The target is an Imm32 family immunity protein from Actinomycetes.

Target sequence: MTGGGVVLKLLREDSTGEMELSGTRSELLILVRDLRIGQGEIDMAKISDPSPYGRSLSRIEIRKASGNLRISSSGDGESLEVEGGLESLALLADNIDGFALEADQDDHLHVDYFPEHDYLADGSESLVVCIEGDAPELS

Starting nanobody (VHH), numbered sequentially along the chain: QLQLVESGGGLVQAGGSLRLSCTASGSIYDAGWFRQGPGKEREFVAYISSDGSKTYYADSVKGRFTISRDNAKNTLYLQMNSLKSEDTAVYYCAAGRGDFSGAFVWGKGTRVTVSS

Backbone model:
Amino acid sequence: MTGGGVVLKLLREDSTGEMELSGTRSELLILVRDLRIGQGEIDMAKISDPSPYGRSLSRIEIRKASGNLRISSSGDGESLEVEGGLESLALLADNIDGFALEADQDDHLHVDYFPEHDYLADGSESLVVCIEGDAPELS
Amino acid sequence: QLQLVESGGGLVQAGGSLRLSCTASGSIYDAGWFRQGPGKEREFVAYISSDGSKTYYADSVKGRFTISRDNAKNTLYLQMNSLKSEDTAVYYCAAGRGDFSGAFVWGKGTRVTVSS
Repeated sequence: MTGGGVVLKLLREDSTGEMELSGTRSELLILVRDLRIGQGEIDMAKISDPSPYGRSLSRIEIRKASGNLRISSSGDGESLEVEGGLESLALLADNIDGFALEADQDDHLHVDYFPEHDYLADGSESLVVCIEGDAPELS
Repeated sequence: QLQLVESGGGLVQAGGSLRLSCTASGSIYDAGWFRQGPGKEREFVAYISSDGSKTYYADSVKGRFTISRDNAKNTLYLQMNSLKSEDTAVYYCAAGRGDFSGAFVWGKGTRVTVSS
């Protein structure tokens, strides 16, 4: 159904909580836009063989709230949820934006909680962001 | 893009010490060390702020490991003392770019093996 590199994909290993979000630069920039707005729902590719991960998720949901960001998976296991104050959402967006501008396919951006994190709340799940091949030129 | 190269890993006896180094290709902001043991999830080890004024450690290493940095050399260090077998892992240097905070690029890692 979907072509490679056209839609974001997110793979998760439930035993470790590790998640990998990947897409083209233009697909990541759509996420950046929605993070800065503080609202969005982004459908993702459902991957039939998520190996070596355990499964793939189908949506990203972004919600404005207050305070630092909580990054988590939804109770039904189908969504990545990103919720927090606009200033914290913008900081995450700035990091992904800069990554999407400069990175190649070998680079990884790690978004992990640590004490006194500028924008992540304690309890947030770990996320790695990767670049896939560029989307075809739009004409 | 920021490149990080770790060094100093190796085989060491329990109770011994190692010092890890990480050289960055440019300025680094916040920085830290993470590790991943065989078959385990990745684990925060240590954090240091951009000016070095704040440090934080995982409970499992507190009192045994010390993070430090030399901003003039774009270099991050992890001094590991009183090593235990459970410290066996690949250790990753992690650093933010000079204009961003809170998201890291990691190096390829350096393996530390602590023998009993």

All structures and binding outcomes here are computed predictions rather than measurements.

## Round 1: A103L

A103L is predicted to be strongly deleterious. In the starting design, the binder's A103 rests its methyl group against target N95 and L109, where a helix lies beside a strand. With leucine there, no reliable bound arrangement emerges, possibly because the space is too small for it.

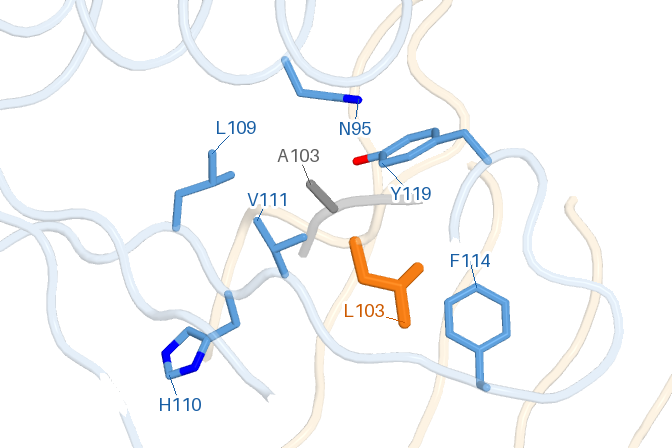
A103L overlaid on the earlier pose, with the old side chain gray, the new one orange, and target residues, including N95 and L109, blue. These views use one predicted model apiece and draw its polar contacts as dashes; a bond that most other predictions lack is treated as absent in the text.

## Round 2: A103L + F104L

The pair A103L + F104L is also predicted to be strongly deleterious. Binder F104 normally hydrogen bonds to target H110, backbone to backbone, and lays its ring against target F114. Shrinking this neighbor does not rescue leucine at 103, and the complex remains uncertain.

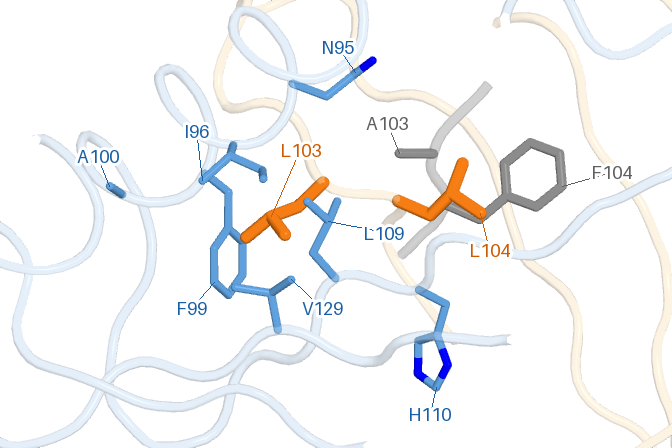
A103L + F104L overlaid on the earlier pose, near target N95, F99, L109 and H110.

## Round 3: A103M + V105M

Compared with the start, A103M + V105M is predicted to be highly deleterious. The binder's V105 only grazes target H108, while A103 sits directly against the target. Methionine is more flexible than leucine but may still be too large at 103. With two mutations and no dependable pose, neither can be singled out.

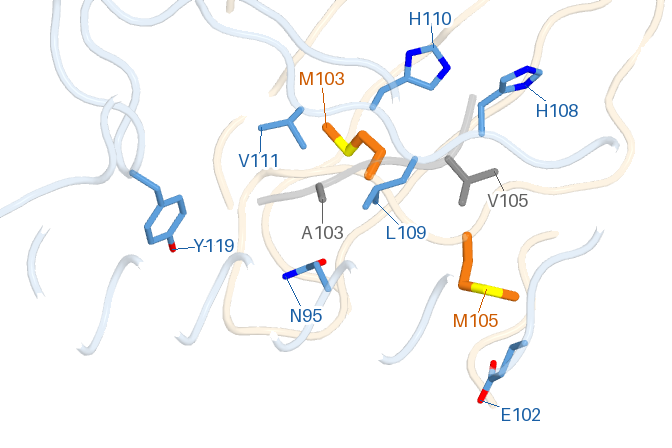
A103M + V105M, with target N95, H108 and L109.

## Round 4: A103S

A103S is predicted to be strongly deleterious too. Serine adds only a hydroxyl, yet the nanobody can no longer be placed with confidence. Size may not be the whole story, since burying a polar group beside target L109 would be costly without a hydrogen bond partner.

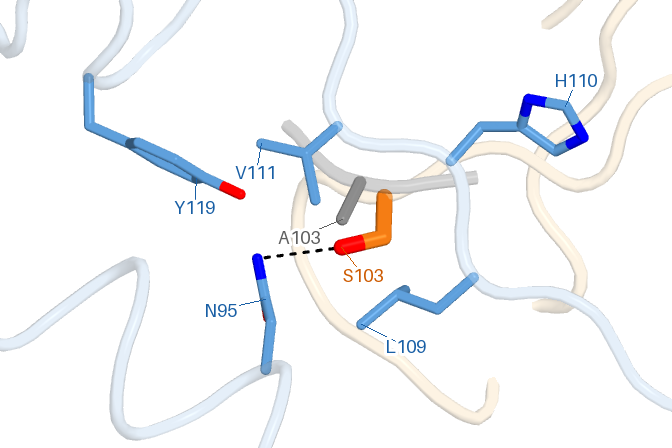
A103S among target N95, L109 and V111.

## Round 5: F100N + A103T

Together, F100N + A103T are predicted to be severely deleterious. Asparagine removes the binder ring that lies on the target helix at N95 and G98, and threonine brings both a branch and a hydroxyl to position 103. Either could explain why no convincing complex forms.

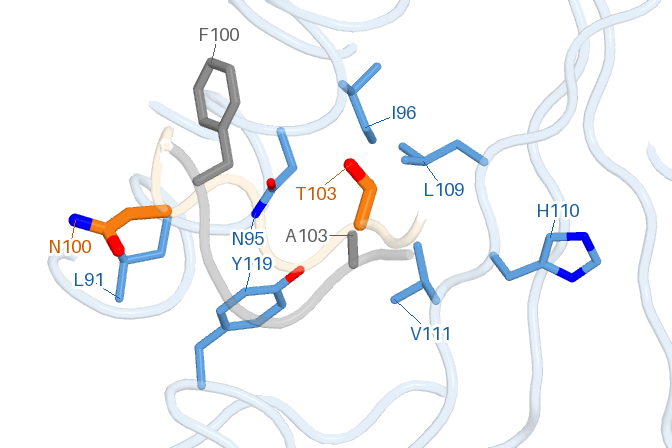
F100N + A103T overlaid on the earlier pose, near target L91, N95 and L109.

## Round 6: A103Y + F104V

The effect of A103Y + F104V is predicted to be strongly deleterious. A large ring replaces the methyl facing target N95 and L109, while the binder ring that met target F114 is lost. No trustworthy pose results, which is consistent with position 103 needing a very small, nonpolar side chain.

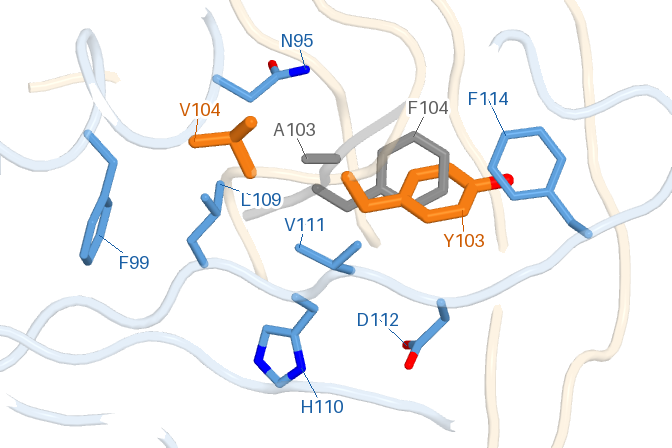
A103Y + F104V overlaid on the earlier pose, with target N95, L109, H110 and F114.

## Round 7: V105T

On its own, V105T is predicted to be highly deleterious. Threonine keeps valine's shape and swaps a methyl for a hydroxyl, yet the binding mode becomes uncertain. Valine's faint contact with target H108 does not explain so large an effect.

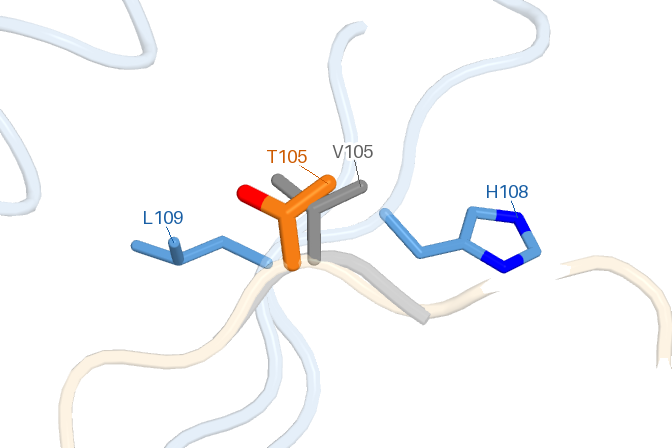
V105T overlaid on the earlier pose, beside target H108 and L109.

## Round 8: Y56V + G102K

Y56V + G102K is predicted to be strongly deleterious. Binder Y56 leans on P115 and E116 in a target loop, and the backbone of binder G102 hydrogen bonds to H117 and Y119 further along that loop. Valine may fall short of the first patch, or lysine may disturb the second, but there is no reliable pose to check.

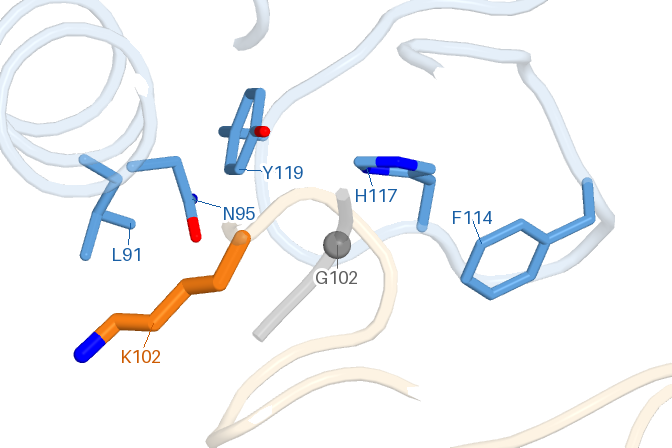
G102K overlaid on the earlier pose, near target N95, H117 and Y119.

## Round 9: R97K + F100R

Combining R97K + F100R is predicted to be severely deleterious. Both binder positions face the target helix, where R97 forms a salt bridge with E102 and F100 covers N95 and G98. The variant shortens one cation and turns a hydrophobic ring into another. It finds no clear placement, and this round cannot separate the two effects.

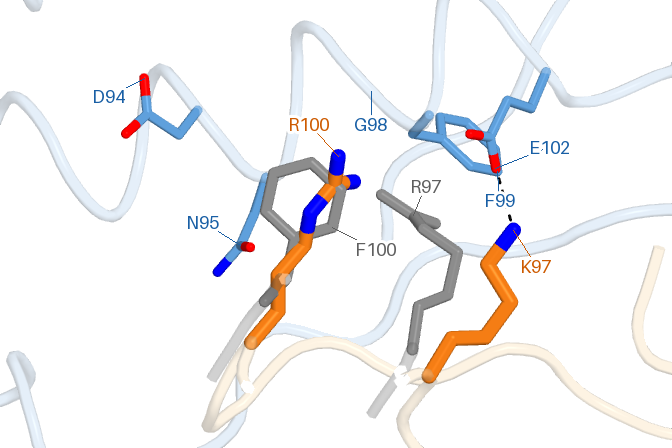
R97K + F100R, with target N95, G98 and E102.

## Round 10: S101Q

S101Q is predicted to be roughly neutral. Binder S101 hydrogen bonds to target N95 through its backbone and to target D118 through its hydroxyl. Glutamine only brushes those two and target Y119, so the serine's bonds appear dispensable. The starting sequence remains the best design so far.

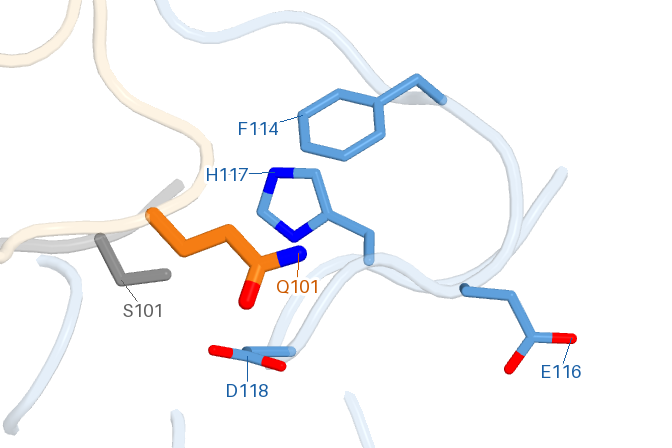
S101Q beside target E116, H117 and D118.

## Round 11: S101T

S101T is predicted to be beneficial, and it is carried forward in the best design so far. Threonine keeps the backbone hydrogen bond to target N95. In place of serine's hydrogen bond to target D118, it nestles against both D118 and target L91, and binder F100 gains contact with target L109.

The extra methyl plausibly improves the fit between the target's helix and loop. A side chain that branches so close to the backbone may also steady the binder's own loop.

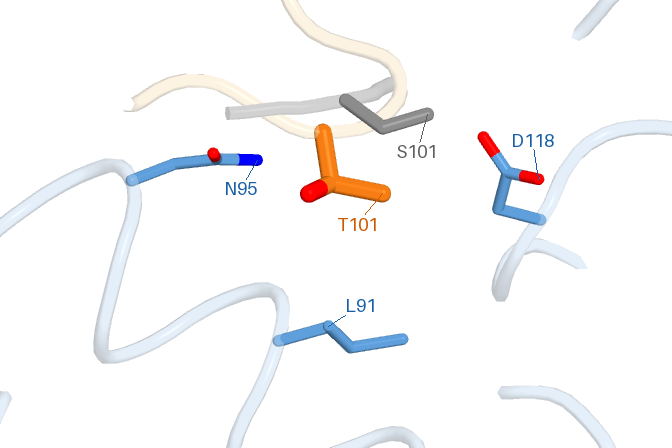
S101T with target L91, N95 and D118.

## Round 12: Y47S + D99S

Added to the S101T design, Y47S + D99S is predicted to be strongly deleterious. Binder Y47 joins F44 and F104 in an aromatic cluster around target F114, whereas binder D99 just skims target N95 and G98. Losing the ring is a plausible reason that the pose becomes unreliable, although D99S could contribute.

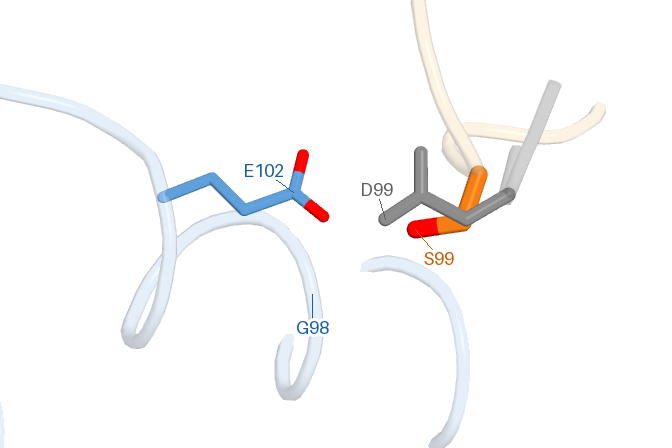
D99S near target G98 and E102.

## Round 13: R97H

The mutation R97H is predicted to be deleterious. In the best design so far, binder R97 makes a salt bridge with target E102 and a hydrogen bond to the backbone of target G98. Histidine still touches both but makes neither polar interaction, as might be expected of a shorter, mostly uncharged side chain. Nearby, binder F100 gains contact with target N95, while binder T101 loses target L91.

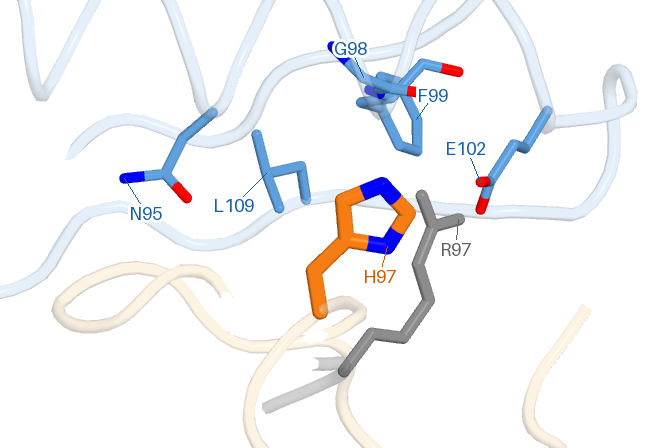
R97H with target G98, F99 and E102.

## Round 14: F100W + G102L

F100W + G102L is likewise predicted to be deleterious. Tryptophan keeps the phenylalanine's contacts with target F99 and L109 and adds N95. Leucine reaches a hydrophobic patch of target L91, L92, V111 and L120, but the glycine's backbone hydrogen bonds to target H117 and Y119 give way to one with N95.

Elsewhere, binder K54 gains a salt bridge with target D118, and binder A103 and W106 gain hydrogen bonds to target N95 and D112, respectively. Binder T101, however, loses its hold on target L91, N95 and D118. The new contacts apparently do not repay what positions 101 and 102 give up.

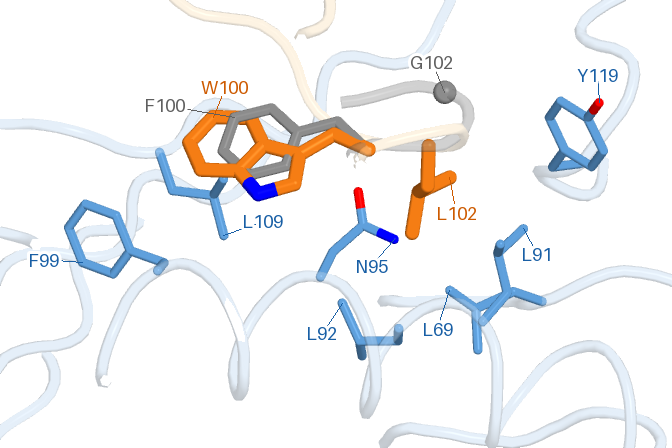
F100W + G102L among target L91, L92, N95, F99 and L109.

## Round 15: R97K

R97K alone is predicted to be strongly deleterious. Lysine keeps the charge but hardly reaches target E102, and both the salt bridge and the hydrogen bond to target G98 disappear. Binder F100 trades target L109 for D94, and binder T101 exchanges its packing on target L91 and D118 for a hydrogen bond to D118.

Since lysine fares worse than histidine, positive charge is evidently not enough. Arginine's reach and flat, hydrogen-bonding tip may help position the whole binder loop.

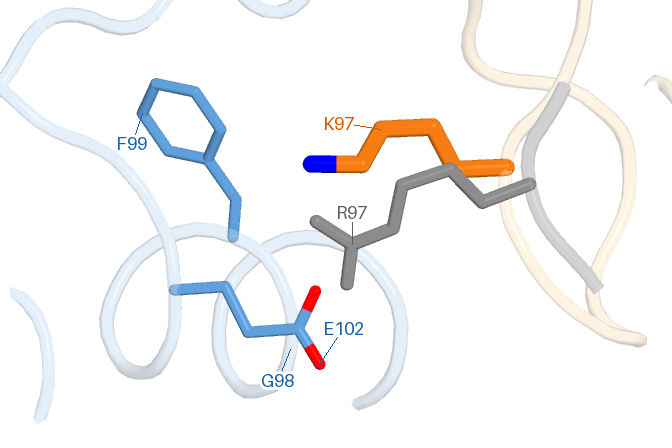
R97K beside target G98, F99 and E102.

## Round 16: Y47E

Introducing Y47E is predicted to be highly deleterious. A carboxylate replaces the ring that lay against target F114, and no credible complex is found. Glutamate probably suits neither that hydrophobic side chain nor the acidic target loop around it. This adds weight to the suspicion about Y47S in round 12.

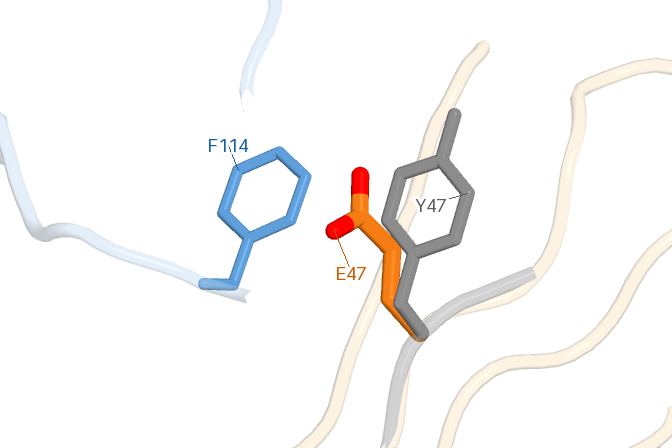
Y47E overlaid on the earlier pose, next to target F114.

## Round 17: D99G + V105Y

D99G + V105Y is predicted to be beneficial, and both mutations are kept. Where valine only grazed target H108, tyrosine lies against target F99 and D107 and hydrogen bonds to target E102. Glycine at binder position 99 stays peripheral, lightly touching target N95. Binder F100 also gains contact with target G98, and binder T101 adds a backbone hydrogen bond to target Y119.

The tyrosine offers the most visible explanation. However, glycine removes a negative charge near an acidic target and may let the loop settle, so the credit belongs to the pair.

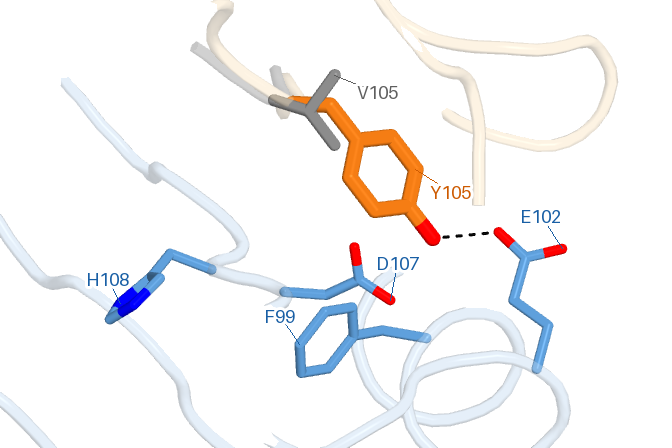
V105Y with target F99, E102, D107 and H108.

## The resulting design and what the target wants

The best design overall is S101T + D99G + V105Y. Together these mutations are predicted to be strongly beneficial relative to the start, and the interface is modelled with confidence.

Final sequence: QLQLVESGGGLVQAGGSLRLSCTASGSIYDAGWFRQGPGKEREFVAYISSDGSKTYYADSVKGRFTISRDNAKNTLYLQMNSLKSEDTAVYYCAAGRGGFTGAFYWGKGTRVTVSS

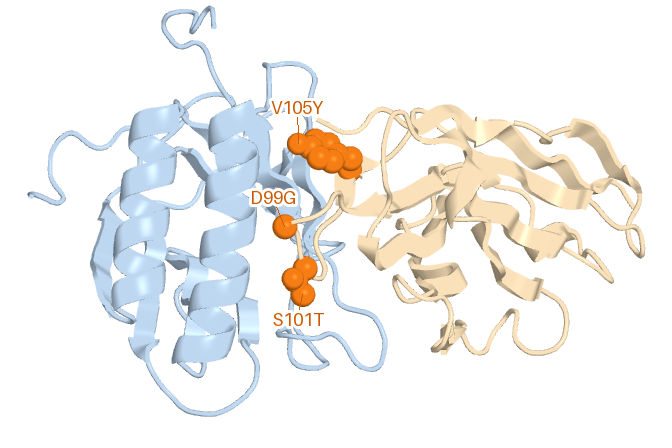
The whole final complex, with the target pale blue, the binder pale orange and the side chains that differ from the start as orange spheres.

The predictions favor an interface carried by binder residues 97 to 105. Facing the target helix, they favor arginine at 97 to pair with target E102, phenylalanine at 100 against target G98, F99 and L109, and threonine at 101 beside target N95 and D118. The middle of the loop is best left small, with glycine at 102 bonding to target H117 and Y119 and alanine at 103 against target L109. Tyrosine at 105, accompanied by glycine at 99, extends the contact toward target F99 and D107.

Around target F114, the predictions favor keeping the binder's aromatic residues. The evidence is clearest for Y47, since F104, which also pairs its backbone with target H110, is only ever changed alongside A103.

The changes to avoid are larger or polar side chains at binder position 103, lysine or histidine at 97, threonine at 105 and loss of the ring at 47. Bulk at 102 also looks unfavorable, though it is tested only in pairs.